Mutating a nanobody against ribonuclease VapC

The target was ribonuclease VapC from Opitutaceae, or possibly one domain of it: MLFDSEFIIRLAGQGGKPWQRRALAFIDANLDAPLYTSRICWTEFAEGCDSPAEVAAALDMFTVLEIDERVAWHASRIGRLLKGRGLHIGDNDIWIAATALAHALPLVSNNAKHFTRVPGLELRAY

The starting nanobody, numbered sequentially rather than by an antibody scheme, was: QVQLVESGGGSVQAGGSLRLSCAASGSISSIRIMAWFRQAPGKGREGVAVIAGWKLYADAVKGRFTISQDNAKNTLYLQMNSLKPEDTAMYYCAAGTAGLAETYGDDPKAYAYWGQGTQVTVSS

Folding the sequences together gives this model.
Amino acid sequence: MLFDSEFIIRLAGQGGKPWQRRALAFIDANLDAPLYTSRICWTEFAEGCDSPAEVAAALDMFTVLEIDERVAWHASRIGRLLKGRGLHIGDNDIWIAATALAHALPLVSNNAKHFTRVPGLELRAY
Amino acid sequence: QVQLVESGGGSVQAGGSLRLSCAASGSISSIRIMAWFRQAPGKGREGVAVIAGWKLYADAVKGRFTISQDNAKNTLYLQMNSLKPEDTAMYYCAAGTAGLAETYGDDPKAYAYWGQGTQVTVSS
């Protein structure tokens, strides 16, 4: 499963104990699933960090998926579709969704408002 | 039946490092959570670090200790850096079937299996 930056922030405890407990409960229910995130989510989490070493420690158990040609192709298709429908999601959310689609991974996020606009994206709330 | 065997304890000067190991054997497929606990003389047993789908640390050891595991070898590790005299304790490996959300992994009652312990002594 691919996890967005807000999930990671909450899992790290930075959103308070109730949200951390919800993130931990989601992990507990999905122990066999590898933990993925996008380089975009890495960047968003890093905005609150003082060094790359701090980011590496916080994301120790995650595999960070990079933006390559496959991801870029998916991002172009999402952008084209949304523009044609007069819909908007943030640029970072386009890249996060594209990463999930390129790797055929469910996206774990509570941002249903934006991500339900992306066809074919399996969205998991927590 | 799960068996846990700790090793790597010893004596070290303050500021030094030690690496603890815990070898797990037996019916380990049901284990969901592993942890390190410690007990200083005259004190209760306290959680140090826990690993399951995620890692959590006691505040006193954050930034100094690192929990990790090698699933291929069924071994749990605790890397202890910048050791202080306050870290002097018997260190225990524990394993259980609970999740992190229930107790944040620091309740001894969540763990069915325990090692014999390995002594860590930090002199000033």

All structures and outcomes here are model predictions, and none was tested in an experiment.

The first design, R32K in the binder's CDR1, appeared to impair predicted binding severely. R32 had hydrogen-bonded to the backbone of target D28 and rested against target L31, whereas the lysine variant could not be placed reliably on the target. Lysine keeps the positive charge, so the flat shape and hydrogen-bonding reach of arginine's guanidinium group probably mattered.

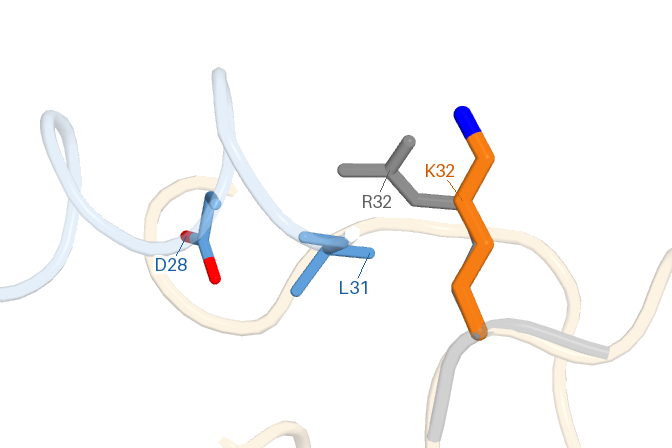
R32K is overlaid on the earlier design's pose, with the old side chain in gray, the new one in orange and target D28 and L31 in blue. Each close-up shows one of several predicted models, with close polar atoms joined by dashes; some don't hold up in repeat predictions, and the text doesn't count them.

Predicted affinity after G53D, in CDR2, stood far below that of the incumbent, still the starting nanobody. The glycine had only brushed target I27, L31, L35 and M61, and with aspartate no dependable complex emerged. Those neighbors are all hydrophobic, which likely made this a poor place to add bulk and charge.

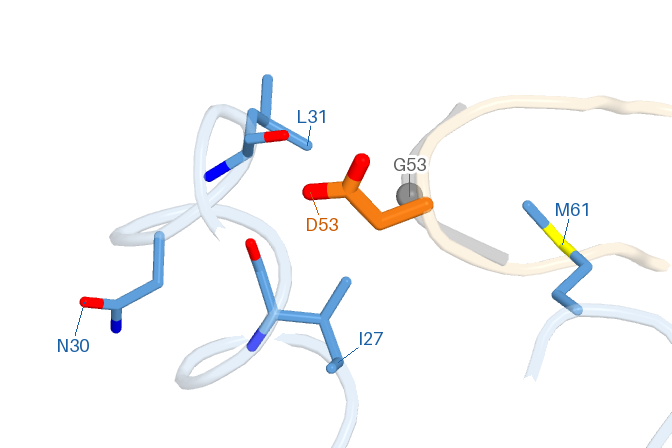
G53D is overlaid on the earlier pose beside target I27, N30, L31 and M61.

In silico, the affinity of the CDR3 variant Y104N declined steeply relative to the incumbent. The tyrosine had lain against target Q20 and L24 and hydrogen-bonded to the backbone of target K17. With asparagine the binding mode became uncertain, suggesting that a short amide could not cover the surface the ring had.

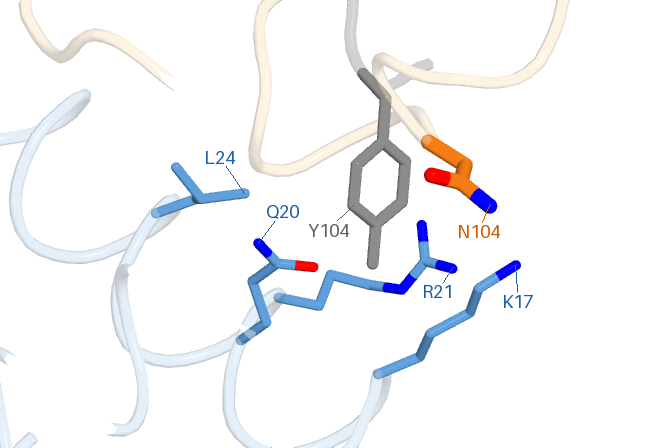
Y104N is shown with target K17, Q20, R21 and L24.

In the Y104E variant, modelled recognition of the target was much poorer. Glutamate might seem a good partner for nearby target K17 and R21, but tyrosine's contacts gave way to no convincing arrangement. Opposite charge was apparently no substitute for a ring against target Q20 and L24.

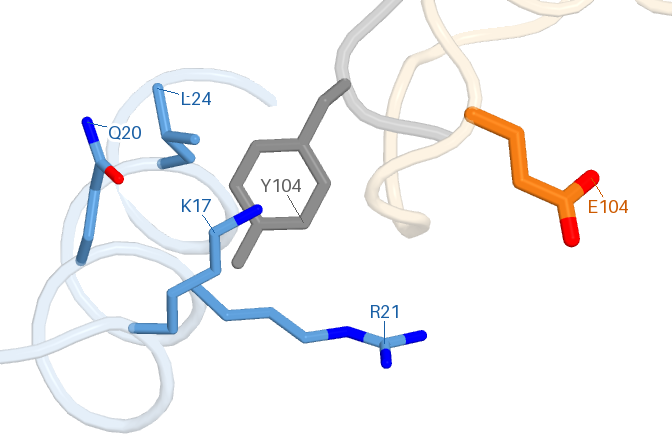
Y104E is overlaid on the earlier pose with target K17, Q20, R21 and L24.

With the incumbent as the baseline, Y104V sharply lowered predicted affinity, and the nanobody's position on the target was left unresolved. Valine is hydrophobic but short and branched, and probably could not span target Q20 and L24 as tyrosine had. Greasiness alone did not seem to be enough.

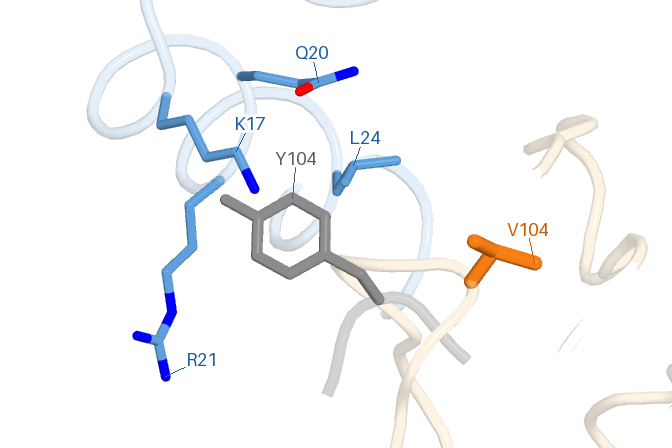
Y104V is superimposed on the earlier pose near target K17, Q20, R21 and L24.

Set against the incumbent, A52G in CDR2 came out better in the prediction. Alanine and glycine both just grazed target M61, so the contacts did not explain the gain. Removing a methyl group may have given the loop more room or backbone freedom. A52G was carried forward as the new incumbent.

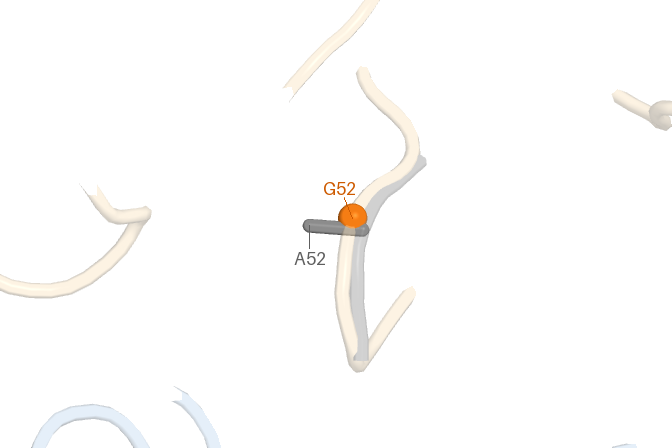
A52G is shown with no target residue close enough to draw.

K109E, in CDR3, appeared to weaken predicted binding greatly. K109 had made no lasting contact with the target, yet the variant yielded no trustworthy complex. The charge reversal could have disturbed the loop, which already held binder D106 and D107, but the contacts offered no explanation.

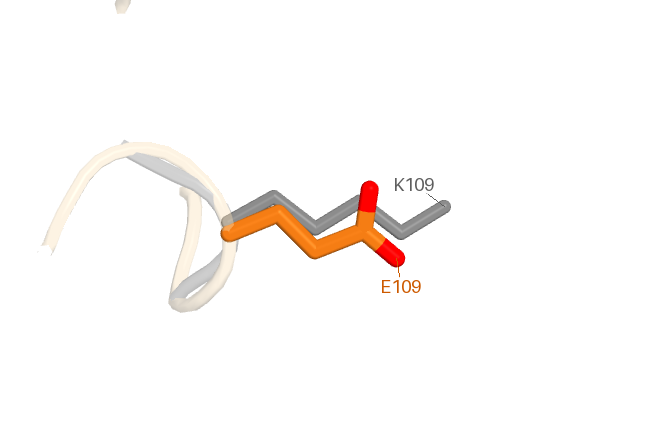
K109E is overlaid on the earlier pose, with no target residue near enough to appear.

Computed affinity after A101M, also in CDR3, stood far below the incumbent's. A101 had nestled against target L24 and A25 while its backbone hydrogen-bonded to target R21 and D28. Methionine left the binding mode undefined. A backbone held so close to the target's helix probably left no space for a long side chain.

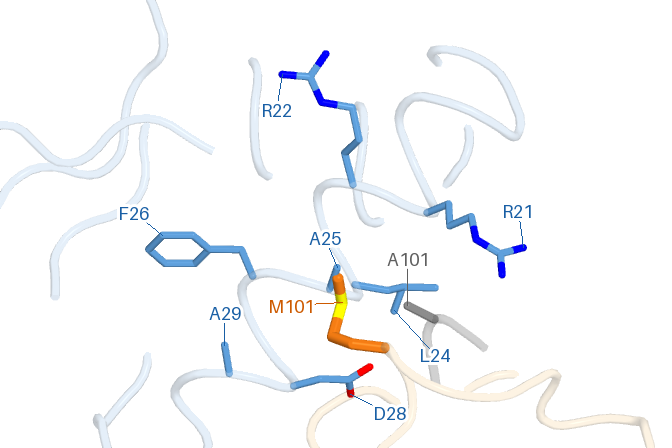
A101M is overlaid on the earlier pose among target residues including R21, L24, A25 and D28.

In silico, affinity fell well below the incumbent's with G99Q, a large loss. This CDR3 glycine had made only glancing contact with target D28, and the glutamine variant had no clear placement. The loop may have needed glycine's small size or unusual backbone angles to present neighboring binder L100 and A101.

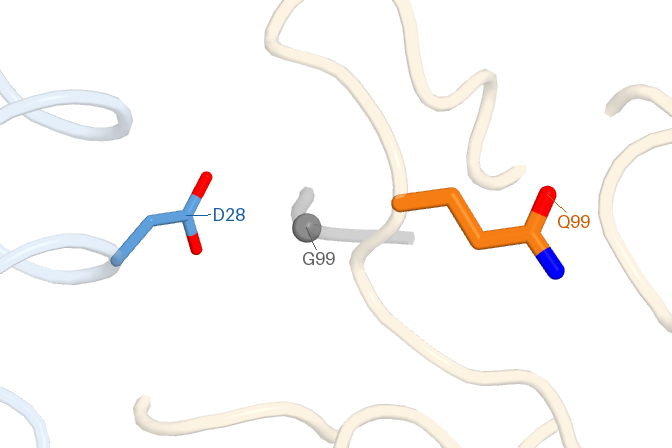
G99Q is superimposed on the earlier pose beside target D28.

In the CDR2 variant L56N, predicted recognition of the target was far poorer. Leucine had lightly touched target Q20 and L24, and with asparagine the complex could not be modelled with confidence. Such faint contacts hardly accounted for the loss, though leucine may have helped shield the hydrophobic surface around target L24 from water.

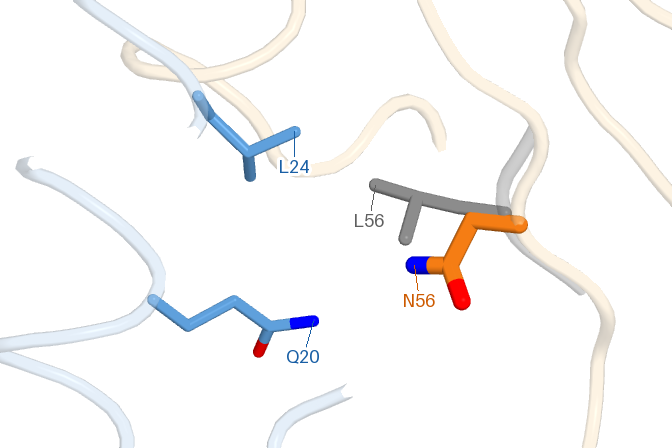
L56N is shown with target Q20 and L24.

Relative to the incumbent, G52S lowered expected affinity substantially. The glycine had merely skimmed target M61, and serine gave no reliable bound structure. Both alanine and serine had now fared worse than glycine, which suggested that this CDR2 position preferred having no side chain. Glycine stayed.

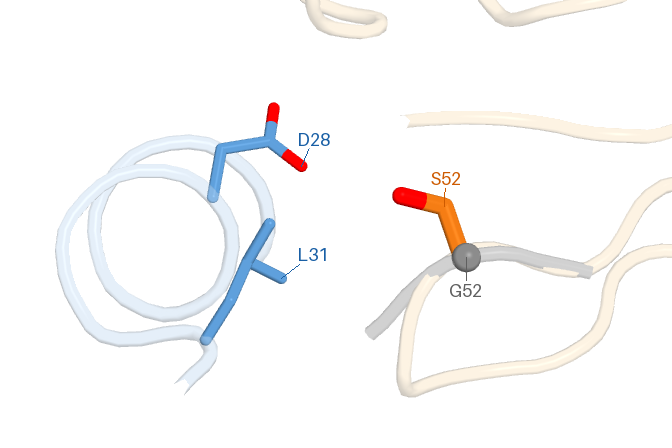
G52S is overlaid on the earlier pose with target D28 and L31.

The computed comparison of Y104F with the incumbent favored the mutation. Phenylalanine lost the hydrogen bond to the backbone of target K17 but kept the ring's contacts in the incumbent, with target K17, Q20, R21 and L24. The ring therefore seemed to be the valuable part, since even lysine, glutamine and arginine offer nonpolar stems to lie against. The hydroxyl's bond may not have repaid the cost of leaving water. The incumbent became A52G/Y104F.

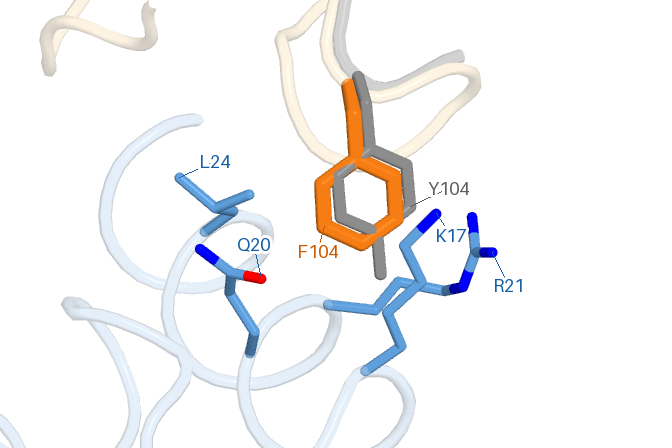
Y104F is shown beside target K17, Q20, R21 and L24.

F104T appeared to damage modelled binding badly. Threonine held none of the ring's contacts with target K17, Q20, R21 and L24, and the backbone hydrogen bond from binder A101 to target R21 also disappeared. The ring may thus have helped to organize the neighboring part of the interface.

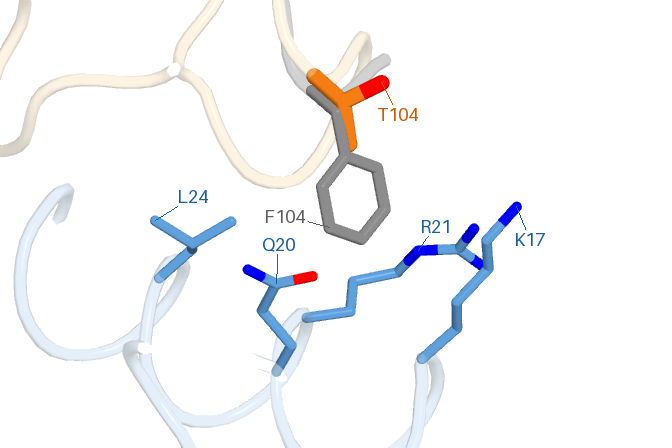
F104T is shown with target K17, Q20, R21 and L24.

Predicted affinity after A101I stood far beneath that of the incumbent. Alanine's fit against target L24 and A25, with backbone bonds to target R21 and D28, gave way to an uncertain complex. Branched isoleucine had fared as flexible methionine did, pointing to size as the likely problem.

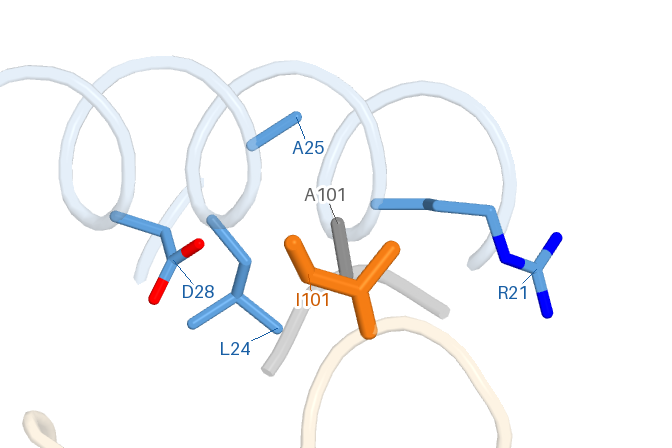
A101I is shown with target R21, L24, A25 and D28.

In silico, the F104G variant's affinity dropped heavily relative to the incumbent. Where phenylalanine had covered target K17, Q20, R21 and L24, glycine made no persistent contact. Every nonaromatic residue tried here had brought a large loss, consistent with a need for a broad, flat side chain.

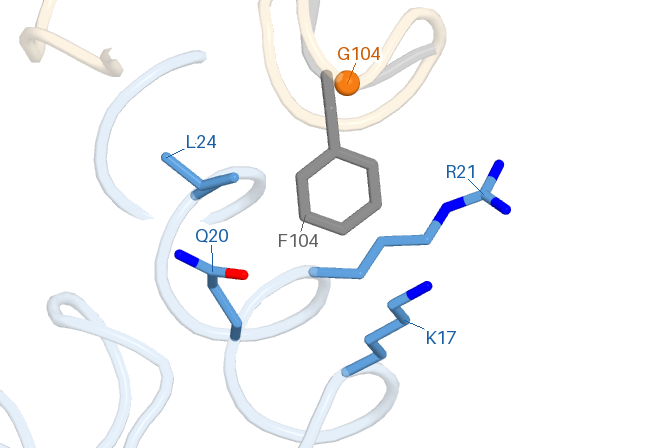
F104G is shown near target K17, Q20, R21 and L24.

In the CDR2 variant K55H, predicted recognition was poorer, though the loss was more moderate than the earlier ones. Lysine had formed a salt bridge with target D60 and leaned on target M61. Histidine touched both and hydrogen-bonded to D60, but the salt bridge was gone. Being mostly uncharged at neutral pH, it was probably a weaker partner for the carboxylate.

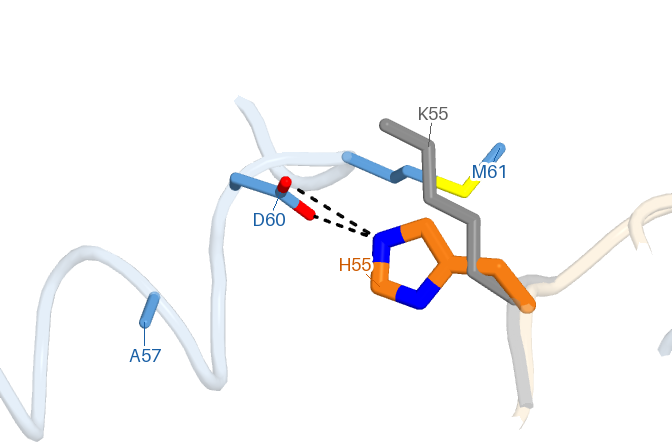
K55H is shown with target A57, D60 and M61.

With the incumbent as the baseline, W54Y in CDR2 raised predicted affinity. Tryptophan had sat among target L11, L24, L35, M61 and F62. Tyrosine kept L11, L24 and F62, gave up L35 and M61, and both touched target A58 and hydrogen-bonded to its backbone. Binder K55 also gained packing against target D60. The smaller ring seemed to suit this hydrophobic patch while offering its hydroxyl to a polar partner, and the mutation was kept.

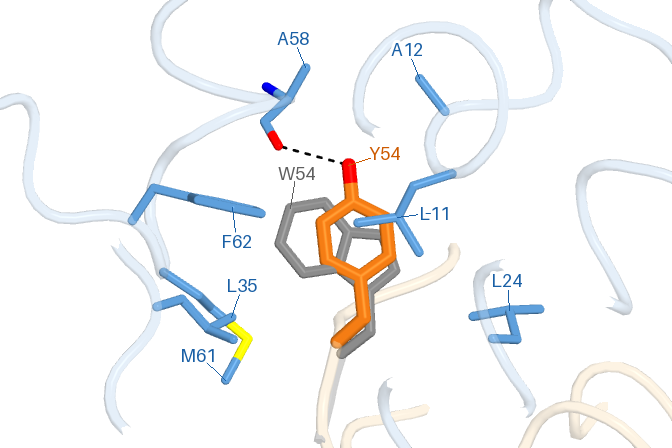
W54Y is shown among target L11, A12, L24, L35, A58, M61 and F62.

The best design overall was A52G/W54Y/Y104F, which had a confidently modelled interface and was predicted to bind far better than the starting nanobody. Its sequence was: QVQLVESGGGSVQAGGSLRLSCAASGSISSIRIMAWFRQAPGKGREGVAVIGGYKLYADAVKGRFTISQDNAKNTLYLQMNSLKPEDTAMYYCAAGTAGLAETFGDDPKAYAYWGQGTQVTVSS

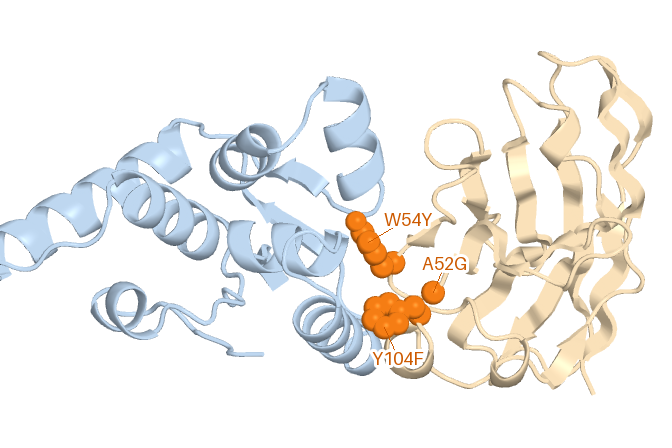
The final complex is shown with the target in pale blue, the binder in pale orange and the changes A52G/W54Y/Y104F as orange spheres.

Taken together, the predictions favored two aromatic anchors on the binder, both touching target L24. At position 54, tyrosine did better than tryptophan, meeting target L11 and F62 while bonding to the backbone of target A58. At position 104, phenylalanine did best along the target helix from K17 to L24, with tyrosine next and the nonaromatic replacements far behind.

Around these anchors, the models preferred arginine at binder position 32, for the backbone of target D28, and lysine at 55, for the salt bridge with target D60. The CDR3 backbone supplied further hydrogen bonds in the final design, linking binder L100 and A101 to target D28, and binder A101 and E102 to target R21. That close approach seemed to call for small residues, with alanine favored at binder position 101 and glycine at 99, as well as at 52 and 53 in CDR2.

The predictions argued against adding bulk at those small positions, removing the ring at 104, or treating basic residues as interchangeable. They also favored keeping binder L56 and K109 over the replacements tried, a reminder that a residue with little direct contact is not necessarily free to change.